The starting design is a 64-residue minibinder that lays two helices and the loop after them against a largely helical surface of its target, L-2-amino-thiazoline-4-carboxylic acid hydrolase from Atopobiaceae. Every structure and outcome described here is computed, and none has been measured.

Target sequence: MADQTTNQIESLDEEGFRTSLGIEEARDERAGCAEWLWYLGRKWLAEEKGDGPLHQAIRQSGYDAAHGRYAGVKTTREFAKAFTAEPSRSVLKLKTLELTDDTFEVEFNECPLVTAWRELGATPEEVVKLCDIAMEEDRGAIEEIGTLNYELKETIAEGSHHCIVRITAKQQEAQA

Starting binder sequence: MKKELLEEARKLKKELVKKIEELMDSDDEDADEKIIKSIRQIKAVYAYAYHGIGWKDYLEELFQ

Predicted starting complex, target first:
């Protein structure tokens, strides 16, 4: 019996394997995670600091995203709309926890990157570092947009059941 | 049109990953900066393939 409806790729089980519409995209994302882990992690990860070249590269990719994916975004509601658009909503199983003019808080119910890193044999410490590097894209995008604040409250990499990101409007601190 | 863009993006991504691999093993004084730019290029190419035209002008600038 074919497993056409499963998004969990059983790429390691070739008998009876048949996936839904998302199989190529899911495999590409996994392969990309594997490539990042092996090429960048093997050389820099043990010595990588918060301002190291891996962090810088992903932070700058966030600046790039502010001018593409998030072009014109200024408010929490505008950011939330762009952030939770497909395919991200489905891939990360995003659940909006709060959405107001001042706050956007979102829960990631899955982190395919963490899953892939663990399957490739990354240690718990390496997974935490890789997750921190990956979140630099969000930090960079928020920084470049310029009107919002970014907070990473919880991560699956550090043992939580979810990742939780909180975005707030900058004016909230001044006059709430 | 998106399928052709995705195929092109995947090919370019493979080339950039290979370039990063070579830079990581090099003694080039500018290797880190070149790796950073290559990573930005990978991310931008993927975003262009998925998000469309809004990225095209930016992508061309990034590859200057």
């Amino acid at each position: 019996m074919a497993d056409q409806t499963t998004n969990q790729i059983e790429s390691l089980d070739e008998e009876g394997f048949r996936t839904s519409l998302g199989i190529e995209e899911a495999r590409d994302e996994r392969a990309g995670c594997a490539e990042w882990l092996w090429y960048l992690g093997r050389k820099w990860l043990a010595e990588e600091k918060g301002d190291g070249p891996l962090h810088q590269a992903i932070r700058q990719s966030g600046y790039d995203a502010a001018h593409g994916r998030y072009a014109g975004v200024k408010t929490t509601r505008e950011f939330a709309k762009a952030f939770t658009a497909e395919p991200s909503r489905s891939v990360l199983k995003l659940k909006t926890l709060e959405l107001t003019d001042d706050t956007f808080e979102v829960e990631f119910n899955e982190c395919p990157l963490v899953t892939a890193w663990r399957e490739l044999g990354a240690t718990p410490e390496e997974v935490v570092k890789l997750c921190d590097i990956a979140m630099e894209e969000d930090r960079g995008a928020i920084e470049e947009i310029g009107t919002l604040n970014y907070e990473l409250k919880e991560t699956i990499a550090e043992g939580s059941h979810h990742c939780i990101v909180r975005i707030t409007a900058k004016q909230q601190e001044a006059q709430a | 049109m998106k399928k052709e863009l995705l195929e092109e993006a995947r090919k370019l991504k493979k080339e950039l990953v290979k370039k990063i691999e070579e830079l990581m093993d090099s003694d080039d004084e500018d290797a880190d900066e070149k790796i950073i730019k290559s990573i930005r290029q990978i991310k931008a190419v993927y975003a262009y393939a998925y998000h469309g035209i809004g990225w095209k002008d930016y992508l061309e600038e990034l590859f200057q």

On the binder's first helix, V17, I20, E21 and M24 cover the target's Y39 and L40. On the second, I39, I42 and K43 gather around the target's W36, while R40 and K43 form salt bridges with the target's D64 and E137. Farther along, the binder's H51 and W55 meet the target's R69, and its Y58 hydrogen bonds to the target's D64. Each variant is built on the baseline, the best design so far, and compared with it.

The first variant carries Y46E, in the binder's second helix, and it scores above the starting design. The tyrosine only grazes the target's E29, whereas the glutamate lies against the target's C33 and W36 and hydrogen bonds to W36. A carboxylate is a good acceptor for the NH of a tryptophan ring, so the likely gain is a specific interaction from a position that had contributed little. Nearby, the binder's Y50 gains contact with the target's R30, although the binder's K43 also comes close to that like charge. Y46E enters the baseline.

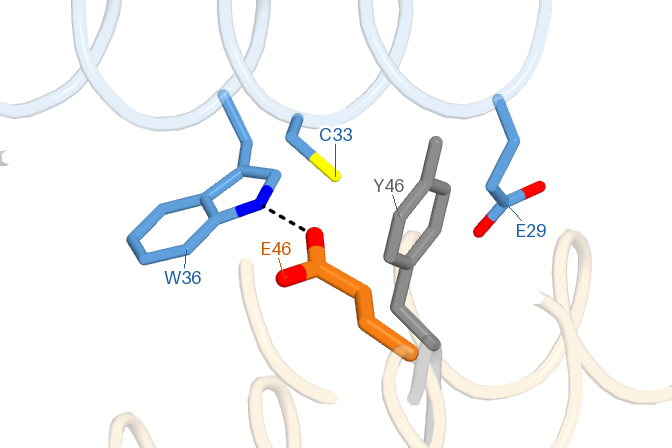
Y46E beside the target's E29, C33 and W36, with the old binder laid onto the new pose and, as in all close-ups, the old side chain gray, the new one orange and target residues blue. In every panel, a dashed line is a polar contact in that particular model; the text counts only contacts that most of the models share.

With R40H, also in the second helix, predicted affinity falls. Arginine rests against the target's Q60 and forms a salt bridge with its D64. Histidine touches both and hydrogen bonds to D64, but it is shorter and mostly uncharged at neutral pH. A neutral hydrogen bond appears to be a poor substitute for the charge pair, and R40 stays.

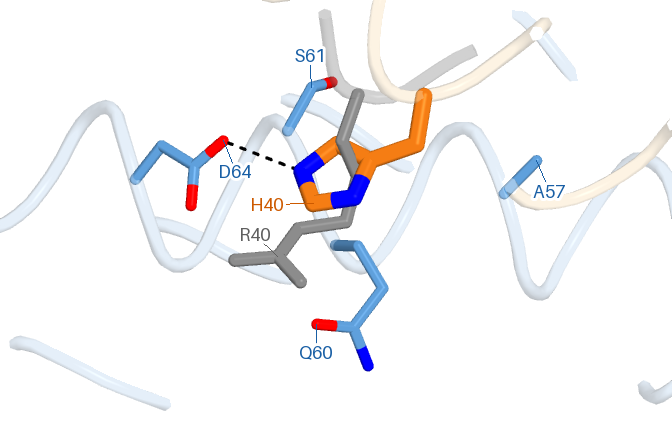
R40H with the target's A57, Q60, S61 and D64.

The replacement L62P, in the binder's third helix, is predicted to be tolerated, with no real change. Leucine brushes the target's D64, and proline just as lightly brushes its E10. Proline usually disrupts a helix, but this close to the chain's end it may have little to disturb. A few contacts appear elsewhere, including a salt bridge from the binder's D57 to the target's R18, without any net benefit. The baseline keeps L62.

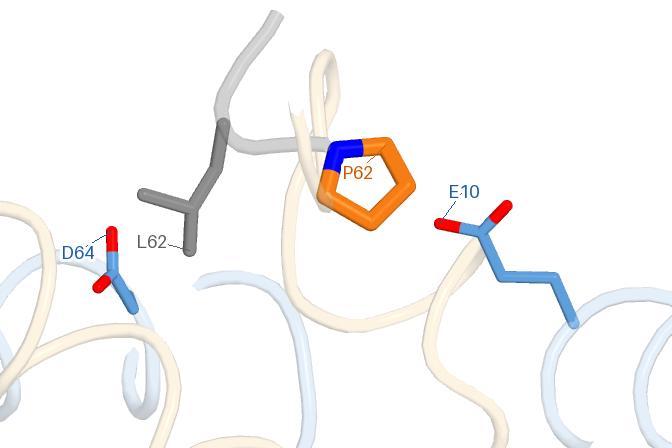
L62P with the target's E10 and D64.

The next variant combines R40M in the second helix with G52I in the loop that follows, and it comes out far behind in the prediction. Methionine lies along the target's A57 and Q60 but cannot make the salt bridge to D64. Isoleucine turns glycine's faint contact with the target's R18 and T19 into a firmer one with R18. The lost charge pair fits the result for histidine at position 40, but a branched side chain could also strain a loop that relies on glycine's flexibility. The two effects cannot be separated, and neither replacement is kept.

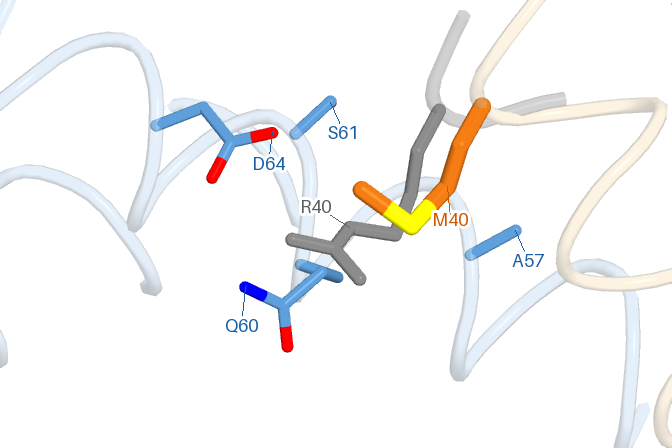
R40M with the target's A57, Q60, S61 and D64.

L59H, in the third helix, leaves predicted affinity about where it was. Leucine and histidine both sit against the target's D64, and the more polar ring adds no hydrogen bond. This contact seems to need no particular chemistry, at least between these two side chains. L59 remains.

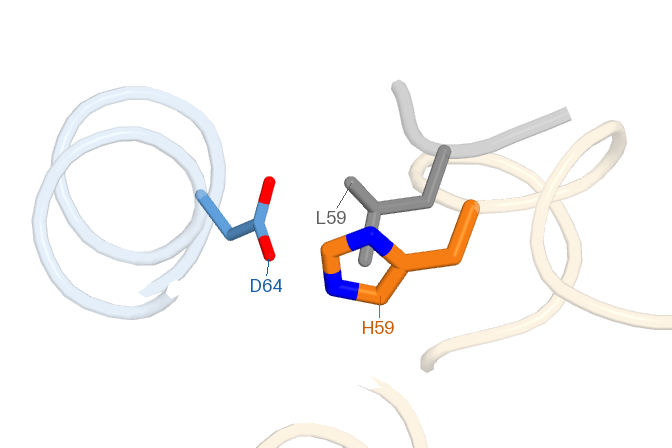
L59H next to the target's D64, with the old binder laid onto the new pose.

Back in the second helix, I42Y is predicted to destabilize the complex. Isoleucine presses against the target's W36. Tyrosine does too, and adds a hydrogen bond to the backbone of the target's G32, but the bond between the binder's E46 and W36 disappears. The larger ring probably disturbs the arrangement one helical turn away, so that a new hydrogen bond comes at the expense of a more useful one. The baseline retains I42.

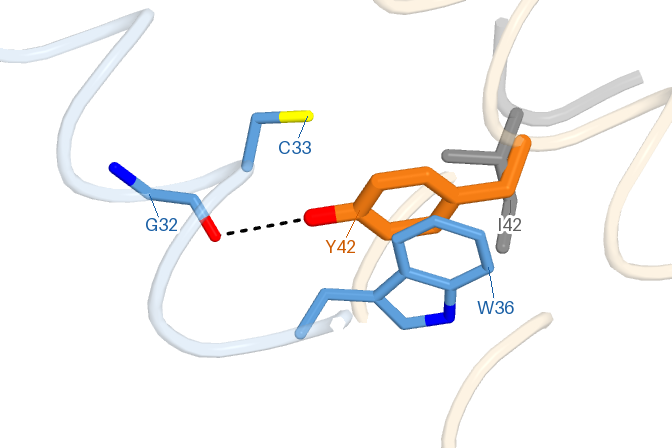
I42Y among the target's G32, C33 and W36.

The variant with L16T, in the first helix, scores below the baseline. Neither side chain has a steady contact with the target, so the interface offers no explanation. Threonine is more polar than leucine and less suited to helices, and it may weaken the binder's own fold. L16 is kept.

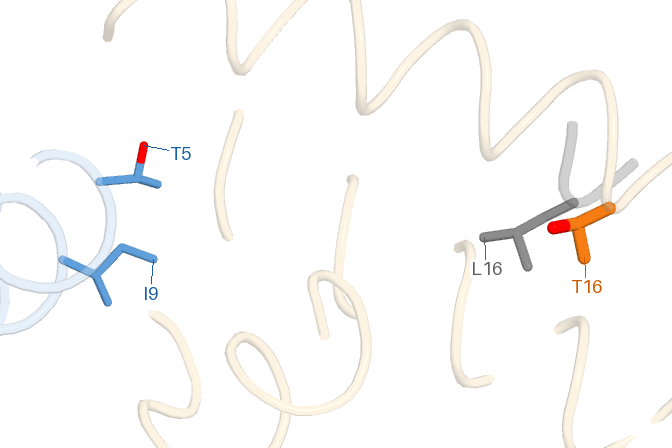
L16T shown with the target's T5 and I9.

G54L, in the loop after the second helix, comes out level in the prediction. Glycine has only a glancing contact with the target's D13, and leucine an equally slight one with its G68. The added hydrophobic bulk apparently finds no surface to bury itself against, and the glycine stays.

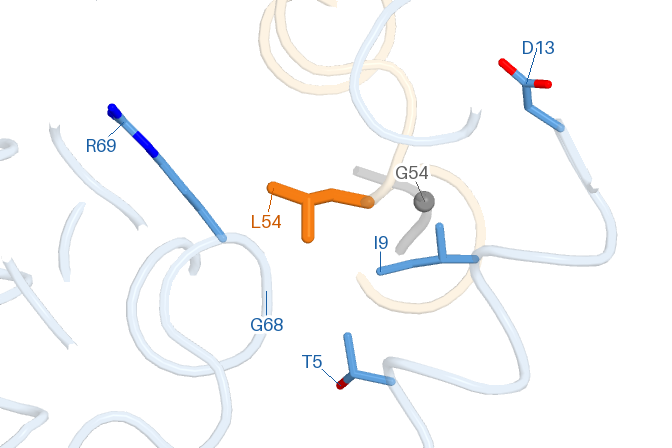
G54L with the target's T5, I9, D13, G68 and R69.

Pairing E21F in the first helix with L62R in the third is predicted to be severely damaging. Glutamate both touches the target's Y39 and hydrogen bonds to it, while phenylalanine keeps only the touch. Arginine at 62 forms a salt bridge with the target's D64, which leucine hardly reaches, and elsewhere the binder's Y48 loses contact with the target's F17. The missing bond to Y39 is a plausible cost, as is a second arginine competing with the binder's R40 for D64. Neither replacement is tested alone, so the cause stays open, and both are dropped.

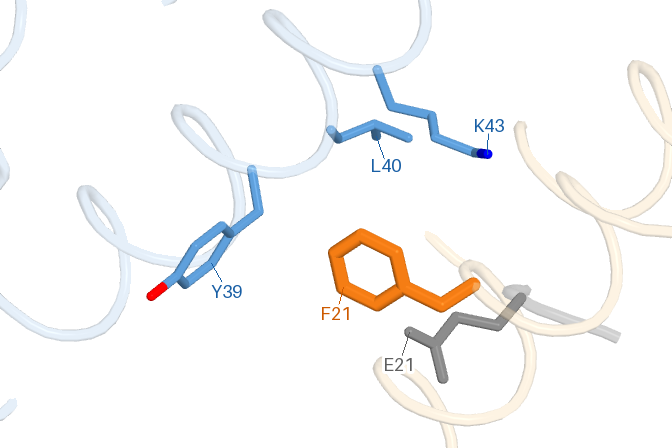
E21F with the target's Y39, L40 and K43.

K56D reverses a charge in the binder's loop and makes little difference to predicted affinity. Lysine lies against the target's D13, with a hydrogen bond involving the backbone. Aspartate gives up that contact and just skims the target's H67. The interaction with D13 therefore seems to contribute little. The baseline continues with K56.

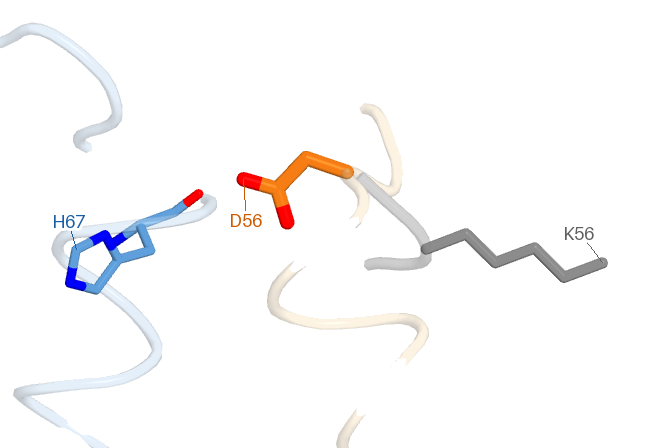
K56D near the target's H67, with the old binder laid onto the new pose.

A49I, near the end of the second helix, is predicted to stabilize the complex. Alanine's contact is a backbone hydrogen bond with the target's T19, while isoleucine reaches across to the target's E29. Although glutamate is charged at its tip, its stem is hydrocarbon and can lie against a nonpolar side chain. The larger residue probably fills space that alanine leaves empty. A49I joins Y46E in the baseline.

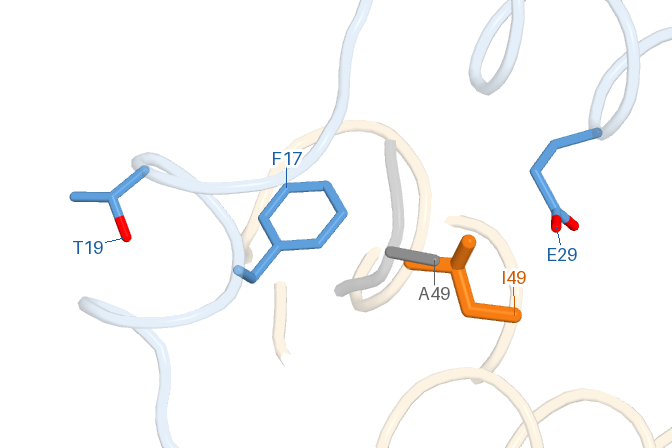
A49I with the target's F17, T19 and E29.

A variant with M1P at the binder's amino terminus and Y48E in its second helix scores about the same as this new baseline. Methionine touches the target's F17 and tyrosine its L12, and neither new residue holds a steady contact. The binder shifts on the target, and its V17 meets the target's L40, which may offset the losses. Neither replacement is carried forward.

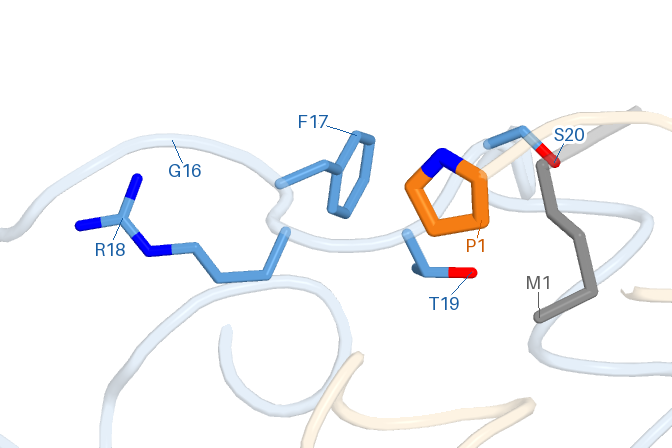
M1P beside the target's G16, F17, R18, T19 and S20.

Y48E on its own is likewise neutral in the prediction. The contact with the target's L12 goes, the binder shifts, and its V17 again finds the target's L40. Y48E is thus enough to produce the movement, and M1P seems to add little. Both of these contacts with the target's amino-terminal region look dispensable, but removing them gains nothing, so Y48 stays.

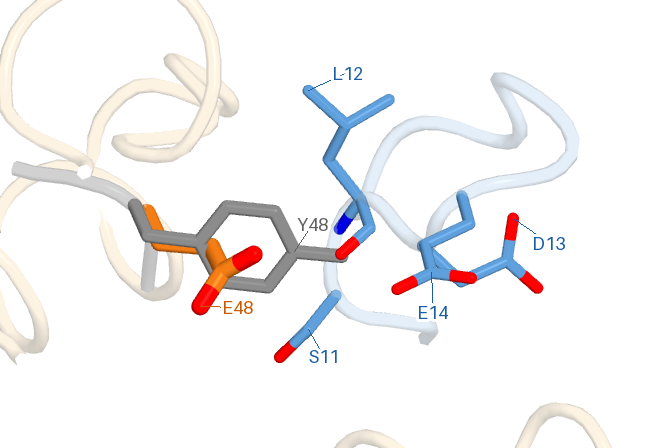
Y48E with the target's S11, L12, D13 and E14.

When the loop receives Y58R, predicted affinity drops. Tyrosine spreads across the target's D64, H67 and G68, whereas arginine makes only a salt bridge to D64. The binder's I53 also loses the target's G68 and its L59 loses D64, although its W55 picks up G68. The broad ring seems to be worth more here than another charge pair with an aspartate that R40 already engages. Y58 is retained.

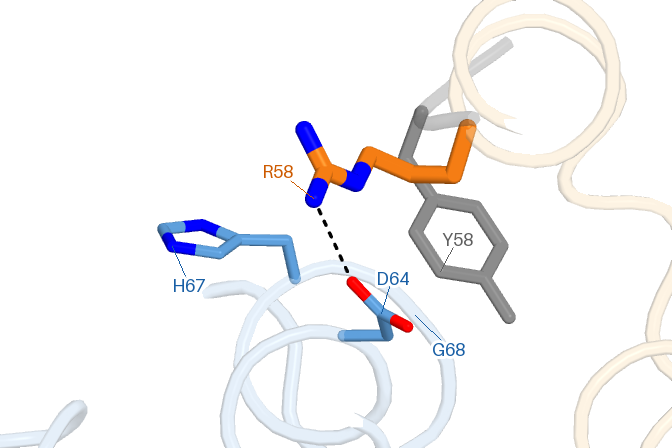
Y58R against the target's D64, H67 and G68.

Together, K43R in the second helix and F63N in the third come out behind in the prediction. Arginine preserves lysine's contacts with the target's W36, I58 and S61 and the salt bridge to its E137, but sits close to the target's positively charged R30. Asparagine loses phenylalanine's contact with the target's T6. In the loop, the binder's I53 leaves the target's G68, and Y58 leaves both H67 and G68. Charge repulsion, the lost aromatic contact or the loosened loop could each contribute, and the variant does not distinguish them. The baseline is unchanged.

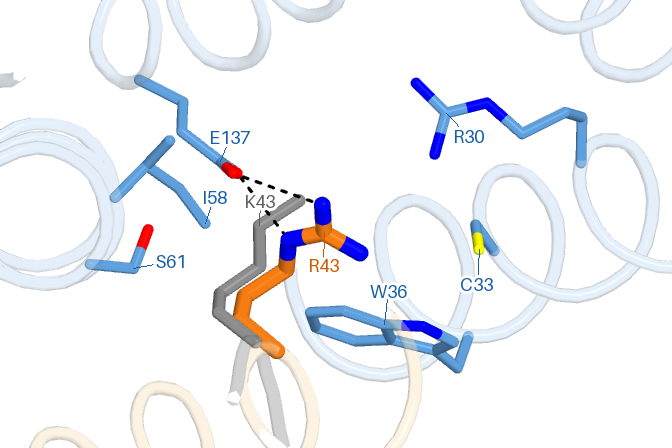
K43R among the target's R30, C33, W36, I58, S61 and E137.

Shortening two isoleucines, with I20V in the first helix and I53V in the loop, is predicted to be advantageous. Valine at 20 still meets the target's L40. Valine at 53 keeps the contact with the target's G68 but no longer reaches R69. With no new contact, the reason for the gain is unclear, though slightly smaller side chains may let the surfaces settle together. The credit belongs to the pair, and both enter the baseline.

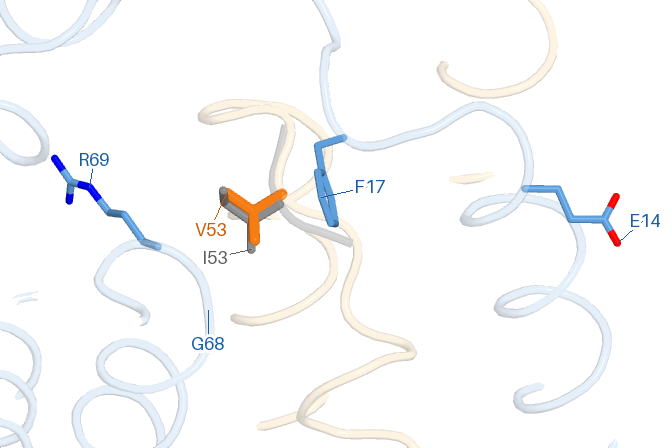
I53V with the target's E14, F17, G68 and R69.

The combination of H51Y at the end of the second helix and Y58L in the loop scores below that baseline. Tyrosine at 51 reproduces histidine's contact and hydrogen bond with the target's R69. Leucine at 58 scarcely reaches the target's D64 and loses H67 and G68, and the binder's L59 again slips from D64. A new salt bridge between the binder's K13 and the target's E29 does not make up the difference. Given the result for Y58R, losing the ring at 58 is the likelier cause, although H51Y is never tested alone. Neither is adopted.

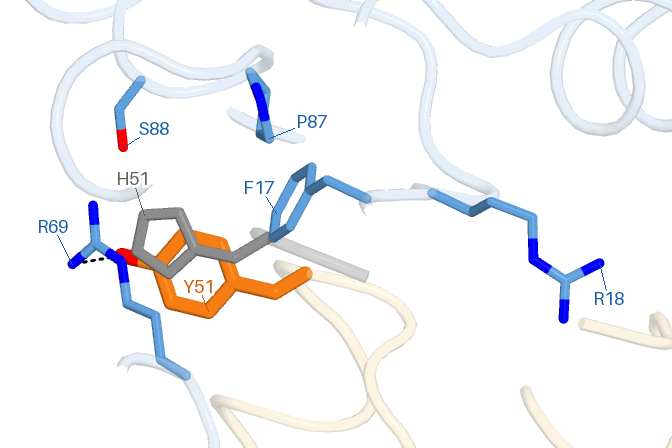
H51Y with the target's F17, R18, R69, P87 and S88.

The best design overall therefore carries I20V, Y46E, A49I and I53V. It scores far above the starting design, and its interface is predicted with confidence. In this model, I49 makes the backbone hydrogen bond with the target's T19 as well as touching E29.

Final binder sequence: MKKELLEEARKLKKELVKKVEELMDSDDEDADEKIIKSIRQIKAVEAYIYHGVGWKDYLEELFQ

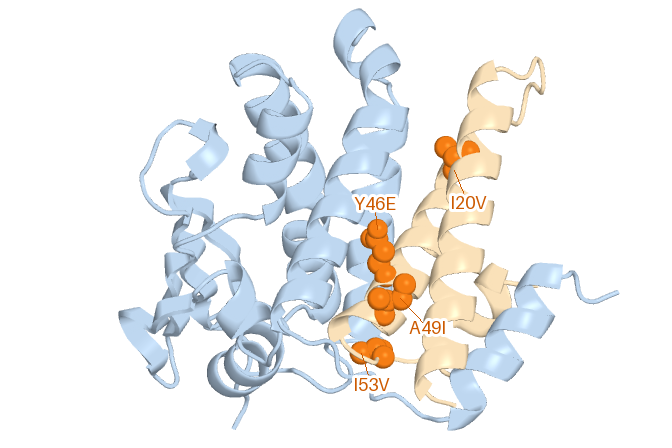
The whole final complex, with the target pale blue, the binder pale orange and the side chains that differ from the start as orange spheres.

For this target, the predictions favor a binder that surrounds W36 with aliphatic side chains at positions 17, 39 and 42 and offers it a hydrogen bond from glutamate at 46. They favor arginine at 40 for the target's D64, isoleucine over alanine at 49 beside the target's E29, and tyrosine at 58 across the target's D64, H67 and G68. Valines at 20 and 53, against the target's L40 and G68, are favored as a pair. Lysine at 43, bridging to the target's E137, and glutamate at 21, bonded to the target's Y39, are prudent to keep, although each is changed only alongside another replacement.

The binder's positions 1, 48, 54, 56, 59 and 62 each accept a quite different residue with little predicted effect. The predictions argue against removing the charge at 40, putting a bulky ring at 42, giving up the ring at 58, or placing threonine at 16, even though that position has no steady contact with the target. They also warn against gaining a hydrogen bond or salt bridge at the cost of contacts that already fit well.